Q: A tryptophan sits on a helix of an Imm32 family immunity protein from Brevundimonas sp. How does the starting nanobody meet it?

Target: MPAATPEDQKAVSEIYDALWALVDRRTQPEQFPEFVATRHHENAVELAGNTDGLLLLAAYALRTAMAKHEGYHEHIDEVAFAKAGSVSVIISRL

Nanobody: QVQLQESGGGVVGPGGSLRLACAFSGRLARNLTIAWFRQTPGEERDFVAAIDHNGGDTSYGDFVEGRFTITRDNAKNTVNLQMNFLKPEDTADYYCAAAYNLWSLDKIAYWGQGTQVTVSS

Modelled complex:
């Protein structure tokens, strides 16, 4: 985790574990995370999801923020948890 | 929600090889770090190897000394541990485990049932 003190690294790791524990506990066969990204005109992208999809999006962003190296990225598409028809989303650590 | 099932344990002579597999299930399991631990009777579980959610980072216990290789195939929902140059000291129950991240292996979210590896002359 770049530019972080050991104290900050521990704190972010604890937040990440708690977030994943929450997502894991909430996920049921009938209540899966749902997420869709839609391009709108006028330079807007809509990121929409049920509560669990938005929590999982946050978990992906936090995992990317924790990455060791610049340029680490994660894809959010149908292989991950996006619905069919979603624009592919890439979350990258600068 | 996540289940882990080990396979591939058995008996082998010193210097031999075994390949352990951990089959993981649950839709979110592809997001978890998968690790192997081993345990001999009366001792605490020792860290063997871990691989992150996309297979990009790995970590090994010091006693491995380059003899084991952990790999991950998310299309097949498996993690494999290739064990080469086995020694009698490698005799143990081997457990697949899942954690939320590679940096916090002191907190395991899920454990498998274990598979026995015995290295004997």

A: That is target W20, against which lie the binder's N31 in CDR1 and Y100 in CDR3. On the same helix, target D17 and D24 accept hydrogen bonds from CDR3. Numbering is sequential along each chain, with no antibody scheme. All structures and outcomes here are computed, not measured.

Q: The first trial is R27S+Y100F. Binder R27, in CDR1, rests on target F32; Y100 lies across target D17, W20, A21 and D24, hydrogen-bonding to D24.

A: Predicted binding is greatly reduced, with no reliable pose. Phenylalanine lacks the hydroxyl for D24 and serine lacks arginine's reach; either could be responsible.

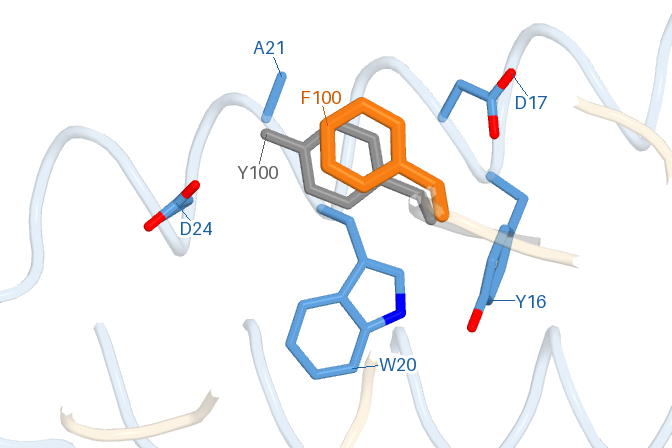
Y100F, laid onto the earlier design's pose, near target D17, W20 and D24, with the old side chain gray, the new one orange and target residues blue. In every panel, a dashed line is a polar contact in that particular model; the text counts only contacts that most of the models share.

Q: What about L28F+N101Q? Binder L28, in CDR1, touches target T27; N101, in CDR3, hydrogen-bonds to target S13 and D17 and leans on Y16.

A: The pair ranks higher and becomes the incumbent, the best design so far. F28 reaches a hydrophobic patch of target W20, V23, P33 and L56. The longer Q101 keeps asparagine's partners and adds the S13 backbone, while binder R27 gains bonds to the backbone of target Q28 and Q31. Either edit may contribute.

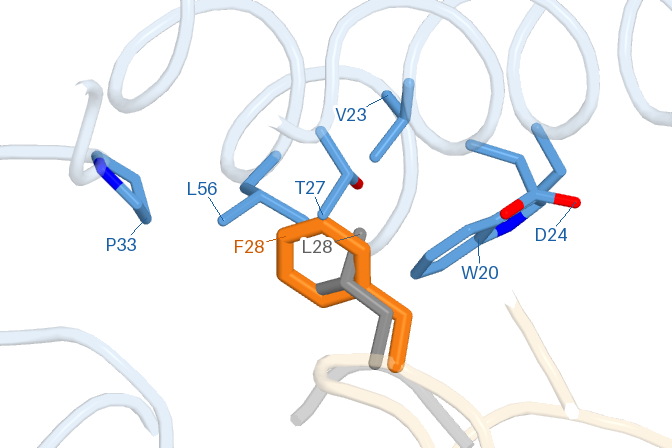
L28F beside target W20, V23, P33 and L56.

Q: And F28L+Y110L? F28 covers that patch; binder Y110, in CDR3, contacts and hydrogen-bonds to target D24.

A: This is strongly disfavored by the calculation, and the pose is uncertain. Leucine probably covers less of the patch and cannot bond to D24.

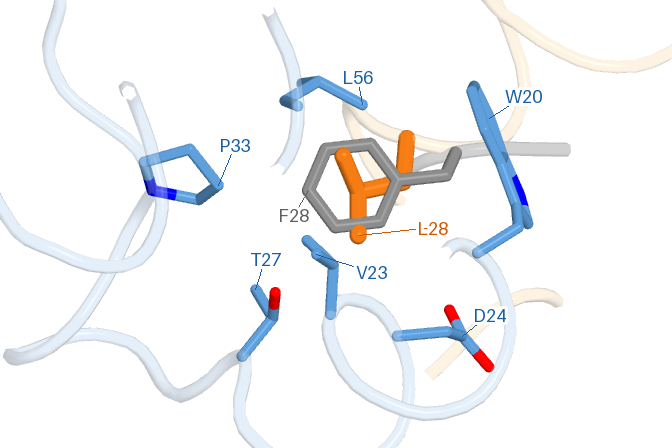
F28L beside target W20, V23 and P33.

Q: In R27P+N31H, R27 lies along the target loop spanning T27 to F32, while N31 touches target W20 and Y60 and hydrogen-bonds to Y60 and R63.

A: The variant ranks far lower, without a dependable pose. Proline cannot donate hydrogen bonds, and histidine may be too bulky for asparagine's place.

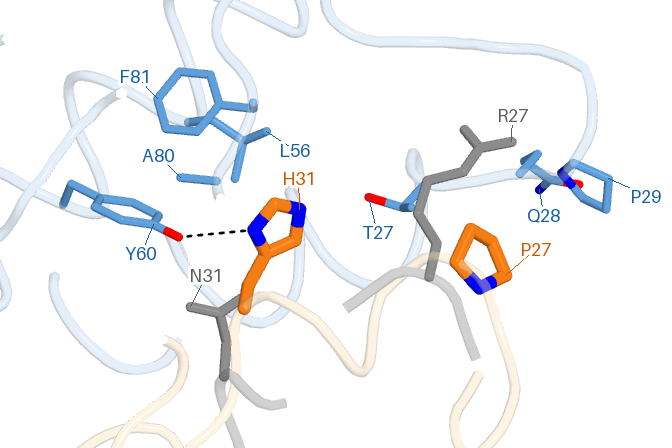
N31H and R27P near target T27, Q28 and Y60.

Q: How does R27L+H53W fare? R27 bonds to the target loop's backbone; binder H53, in CDR2, rests on target R63 and hydrogen-bonds to R63, Y72 and E74.

A: It is predicted to be highly deleterious, and no clear pose emerges. Leucine's side chain cannot bond to the loop, and tryptophan may crowd a polar cluster.

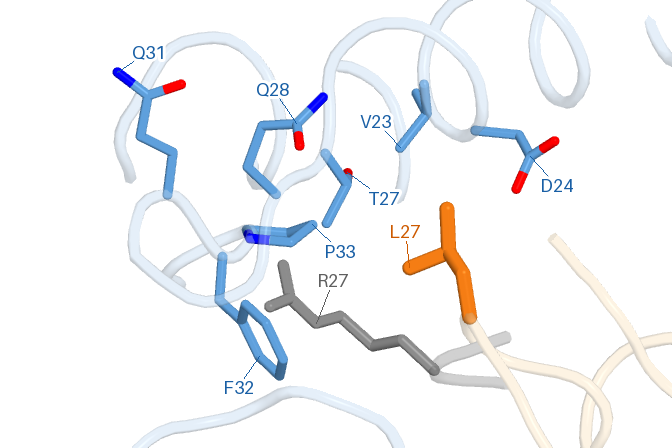
R27L near target T27, Q28, Q31 and F32.

Q: What of L32Y? Binder L32, in CDR1, has no persistent target contact.

A: Predicted binding is essentially unchanged, so the incumbent stays. Y32 hydrogen-bonds to target D24, but binder Y100 loses its own bond there, suggesting an even trade.

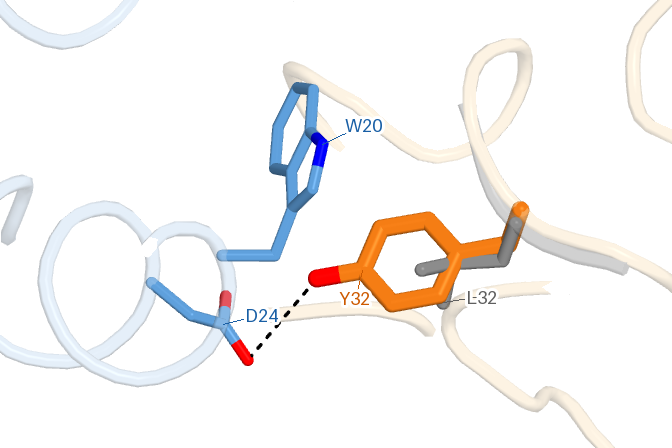
L32Y near target W20 and D24.

Q: N31L+Y100W replaces two neighbors of target W20, which also hydrogen-bond to Y60 and R63, and to D24, respectively. What follows?

A: It is computed to be very unfavorable, with no trustworthy pose. The amide and hydroxyl both disappear, and greasy bulk apparently does not compensate.

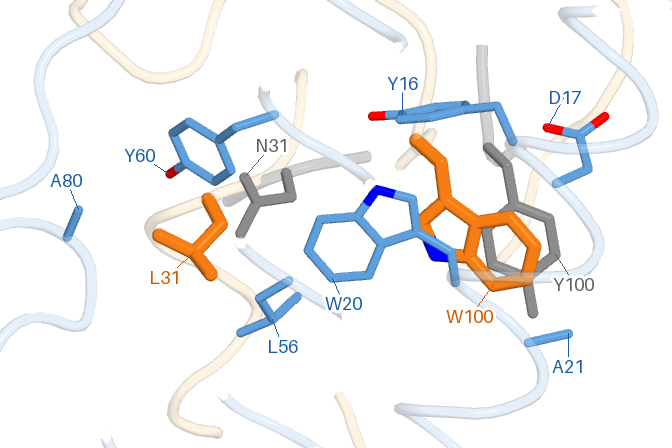
Y100W and N31L near target D17, W20 and Y60.

Q: And H53W+Y110T? H53 bonds to target R63, Y72 and E74, and Y110 to D24.

A: Predicted binding is sharply reduced and the pose unresolved. Tryptophan may not fit, and threonine is probably too short to reach D24.

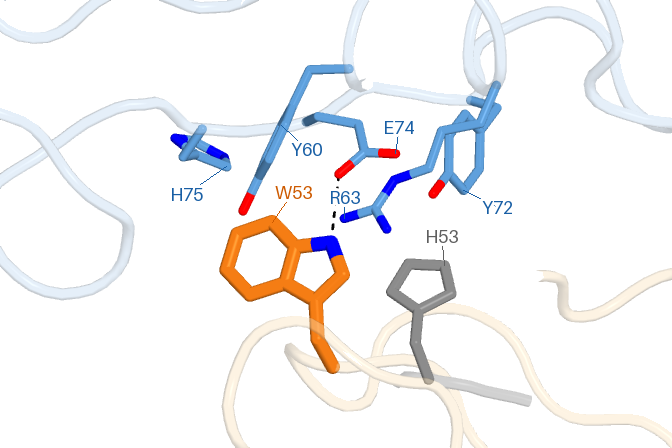
H53W near target R63, Y72 and E74.

Q: W103E changes a CDR3 residue that only grazes target K68. What happens?

A: It is favored by the calculation and becomes the incumbent. E103 merely brushes target S13, so the contacts do not explain the gain.

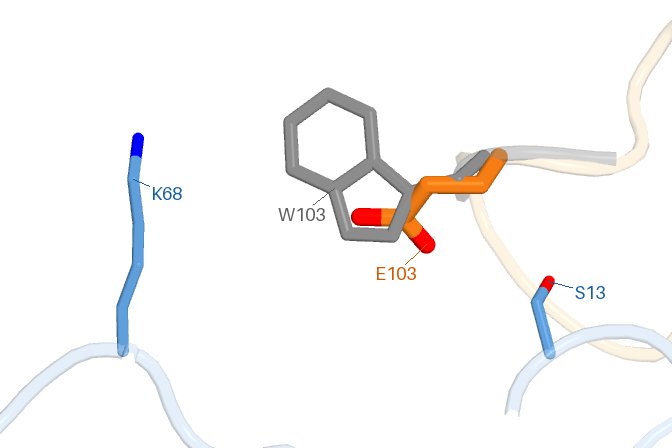
W103E with target S13 and K68.

Q: Consider F28L+Y100R. F28 sits on the hydrophobic patch, and Y100 lies along the target helix, bonding to D24.

A: The pair ranks far lower and cannot be placed reliably. Arginine might complement the nearby aspartates, but both aromatic rings are removed, and either loss could matter.

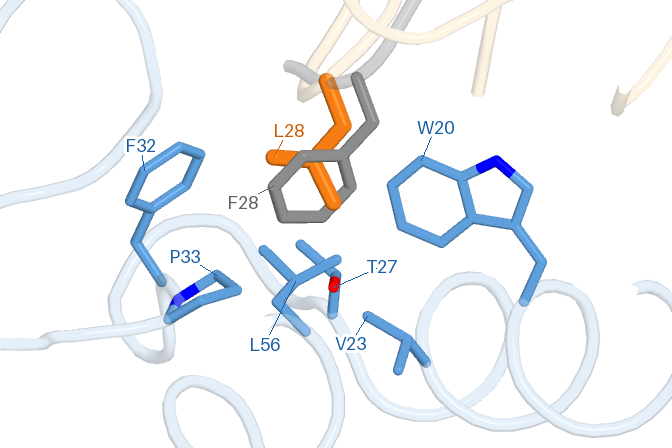
F28L near target W20, V23, P33 and L56.

Q: What does H53P do, given histidine's bonds to target R63, Y72 and E74?

A: This edit alone is predicted to be severely deleterious, leaving the pose in doubt. Proline lacks a polar side chain and may also distort CDR2.

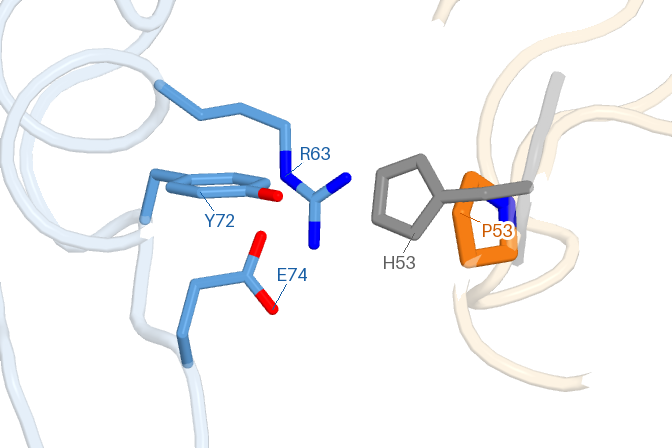
H53P near target R63, Y72 and E74.

Q: And R27K+F28G, where R27 holds the target loop and F28 the patch beside it?

A: The calculation strongly disfavors it and finds no convincing pose. Lysine keeps the charge but has fewer hydrogen-bond donors; glycine offers the patch no side chain and may loosen CDR1.

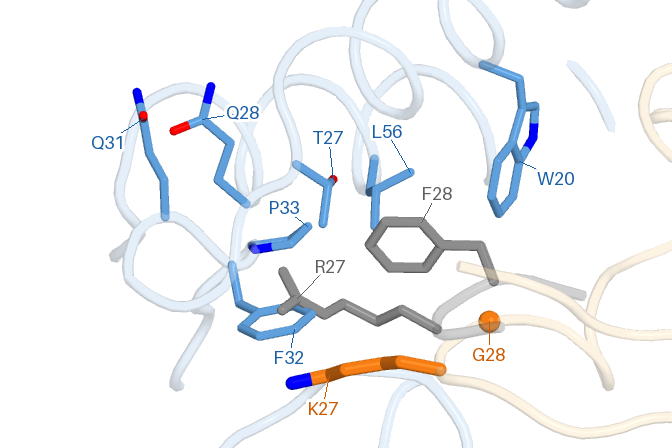
R27K and F28G near target W20, Q28, Q31 and P33.

Q: How about S104H? Binder S104, in CDR3, hydrogen-bonds to target D17.

A: Predicted binding is reduced. H104 touches and bonds to both target S13 and D17, so the contacts do not account for the decline. More contacts need not mean a better fit.

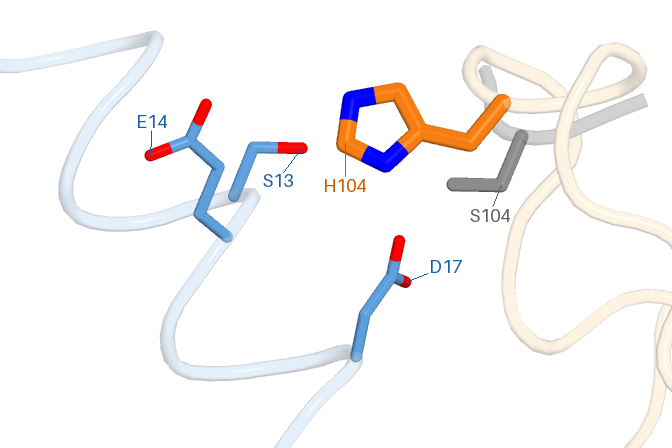
S104H beside target S13 and D17.

Q: In H53P+Q101N, H53 engages target R63, Y72 and E74, while Q101 engages S13, Y16 and D17. What is the result?

A: It ranks far lower, though a pose is retained. P53 rests on R63 without hydrogen bonds, and N101 loses D17 and the S13 backbone. Binder N54 picks up target E74, apparently to little avail. H53P was very costly alone, so the share of Q101N is unclear.

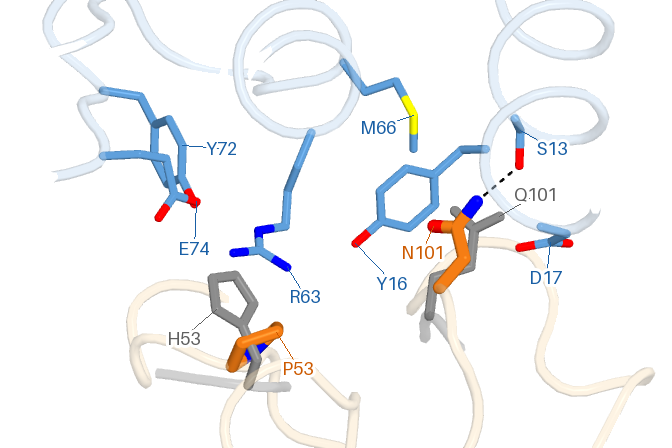
Q101N and H53P near target S13, D17, R63 and E74.

Q: What about R27Y+F28K? R27 bonds to the backbone of target Q28 and Q31; F28 contacts W20, V23, P33 and L56.

A: It is computed to be unfavorable. Y27 takes over P33 and L56, while K28 touches W20, bonds to target T27 and forms a salt bridge with D24. These gains may not repay the lost backbone bonds.

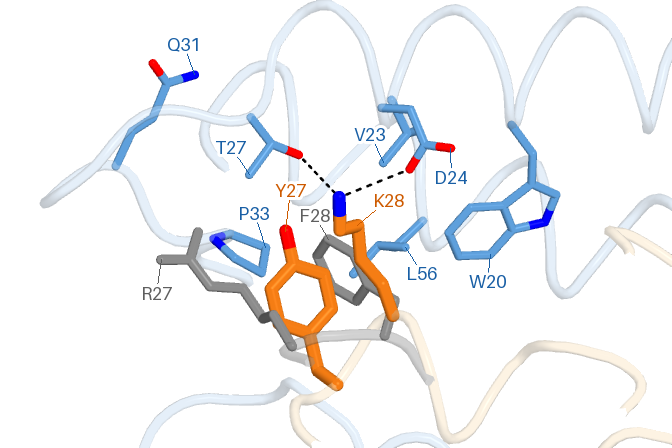
R27Y and F28K near target W20, D24, P33 and L56.

Q: And R27M+Y110K, with R27 on the target loop and Y110 bonded to target D24?

A: This is predicted to be about neutral, and the incumbent stands. M27 rests on target P33, K110 has no lasting contact, and binder K107 loses a salt bridge to target D17. New contacts of F28 with D24 and of the N31 backbone with R63 may compensate.

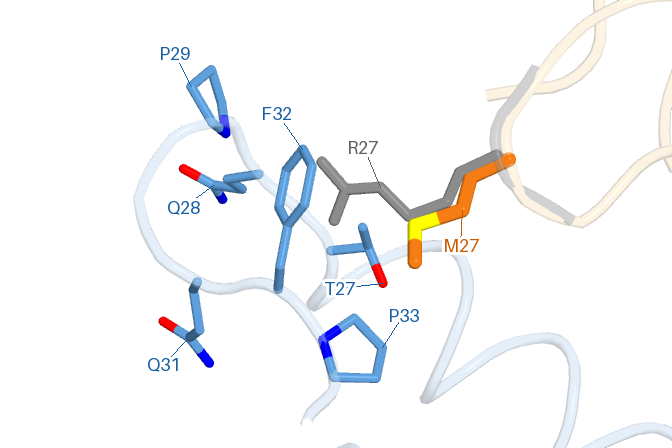
R27M near target Q31, F32 and P33.

Q: What comes of F28N+L32Y? F28 occupies the hydrophobic patch, and L32 has no steady partner.

A: Predicted binding is improved, making this the incumbent. N28 touches target W20 and hydrogen-bonds to T27. Y32 lies against W20 and D24 and bonds to D24, as Y100 still does. Since L32Y alone was neutral earlier, the smaller N28 may let the tyrosine settle, but F28N is untested alone.

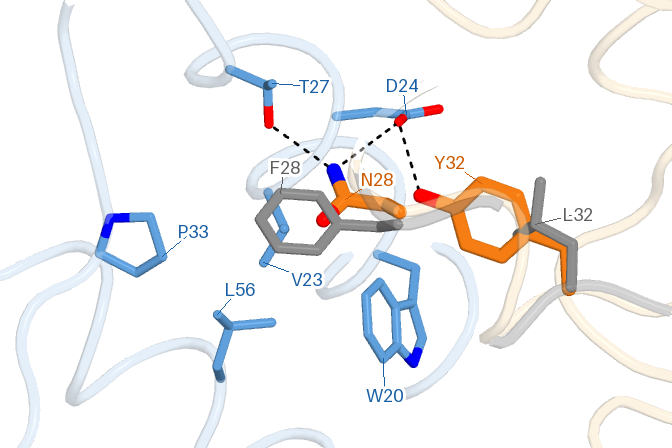
F28N and L32Y near target W20, D24 and T27.

Q: And Y110S, at the tyrosine that touches and bonds to target D24?

A: The variant ranks lower. S110 makes no stable contact, and binder Y32 stops resting against W20 and D24. Y110 may therefore support Y32 as well as meet the target.

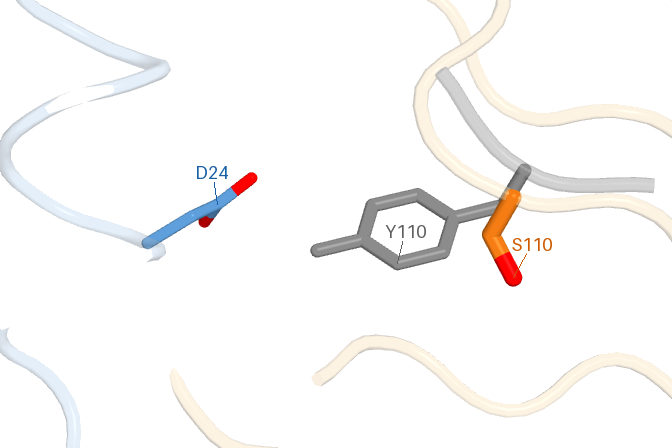
Y110S near target D24.

Q: What about R27K+Y100V? R27 contacts target T27, F32 and P33 and bonds to the loop backbone; Y100 spans D17 to D24.

A: Predicted binding is heavily reduced, with no credible pose. Valine lacks tyrosine's ring and hydroxyl, and lysine may not reproduce arginine's bonds; their effects cannot be separated.

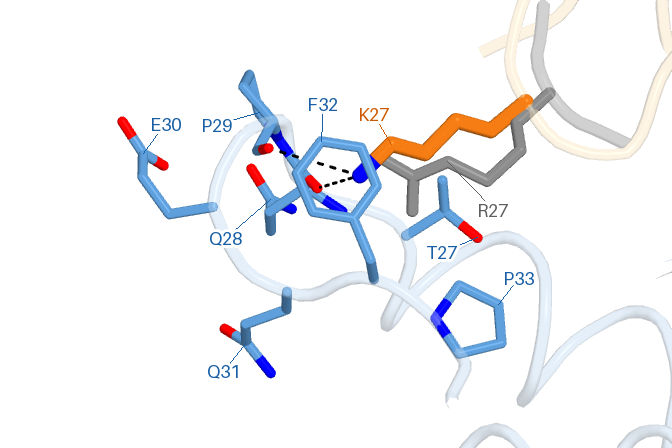
R27K near target Q28, Q31, F32 and P33.

Q: Which design is best overall?

A: The one carrying L28N+L32Y+N101Q+W103E, which ranks far higher than the start and has a confidently predicted interface.

Final design: QVQLQESGGGVVGPGGSLRLACAFSGRNARNYTIAWFRQTPGEERDFVAAIDHNGGDTSYGDFVEGRFTITRDNAKNTVNLQMNFLKPEDTADYYCAAAYQLESLDKIAYWGQGTQVTVSS

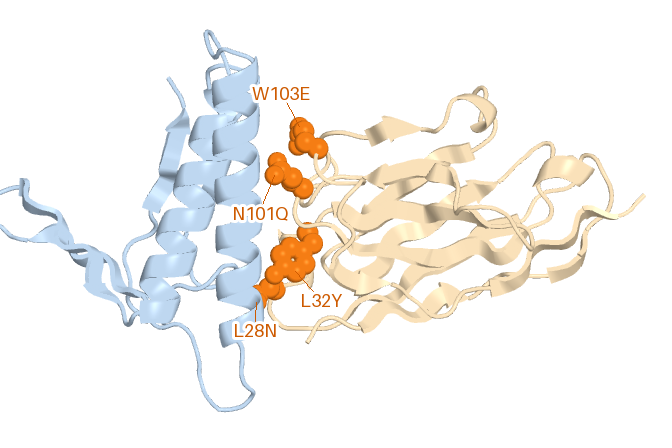
The final complex, with the target pale blue, the binder pale orange and side chains differing from the start as orange spheres.

Q: What does this target want from a binder?

A: The predictions favor covering target W20 while supplying hydrogen bonds around it. Binder tyrosines at 32, 100 and 110 suit target D24, and Q101, S104 and K107 meet D17. A compact polar H53 suits target R63 and Y72, N31 bonds to Y60 and R63, and R27 reaches the loop backbone. Position 28 can hold phenylalanine on the hydrophobic patch, but asparagine there with Y32 ranks higher. At 103, glutamate is favored over tryptophan.

The predictions argue against proline at 53, histidine at 104 and, alongside Y32, serine at 110. Every replacement of N31 or Y100, and every H53W variant, ranks far lower, though always with another edit, so keeping those residues is the cautious choice. R27 and Y110 are less strictly required, since R27M+Y110K is about neutral.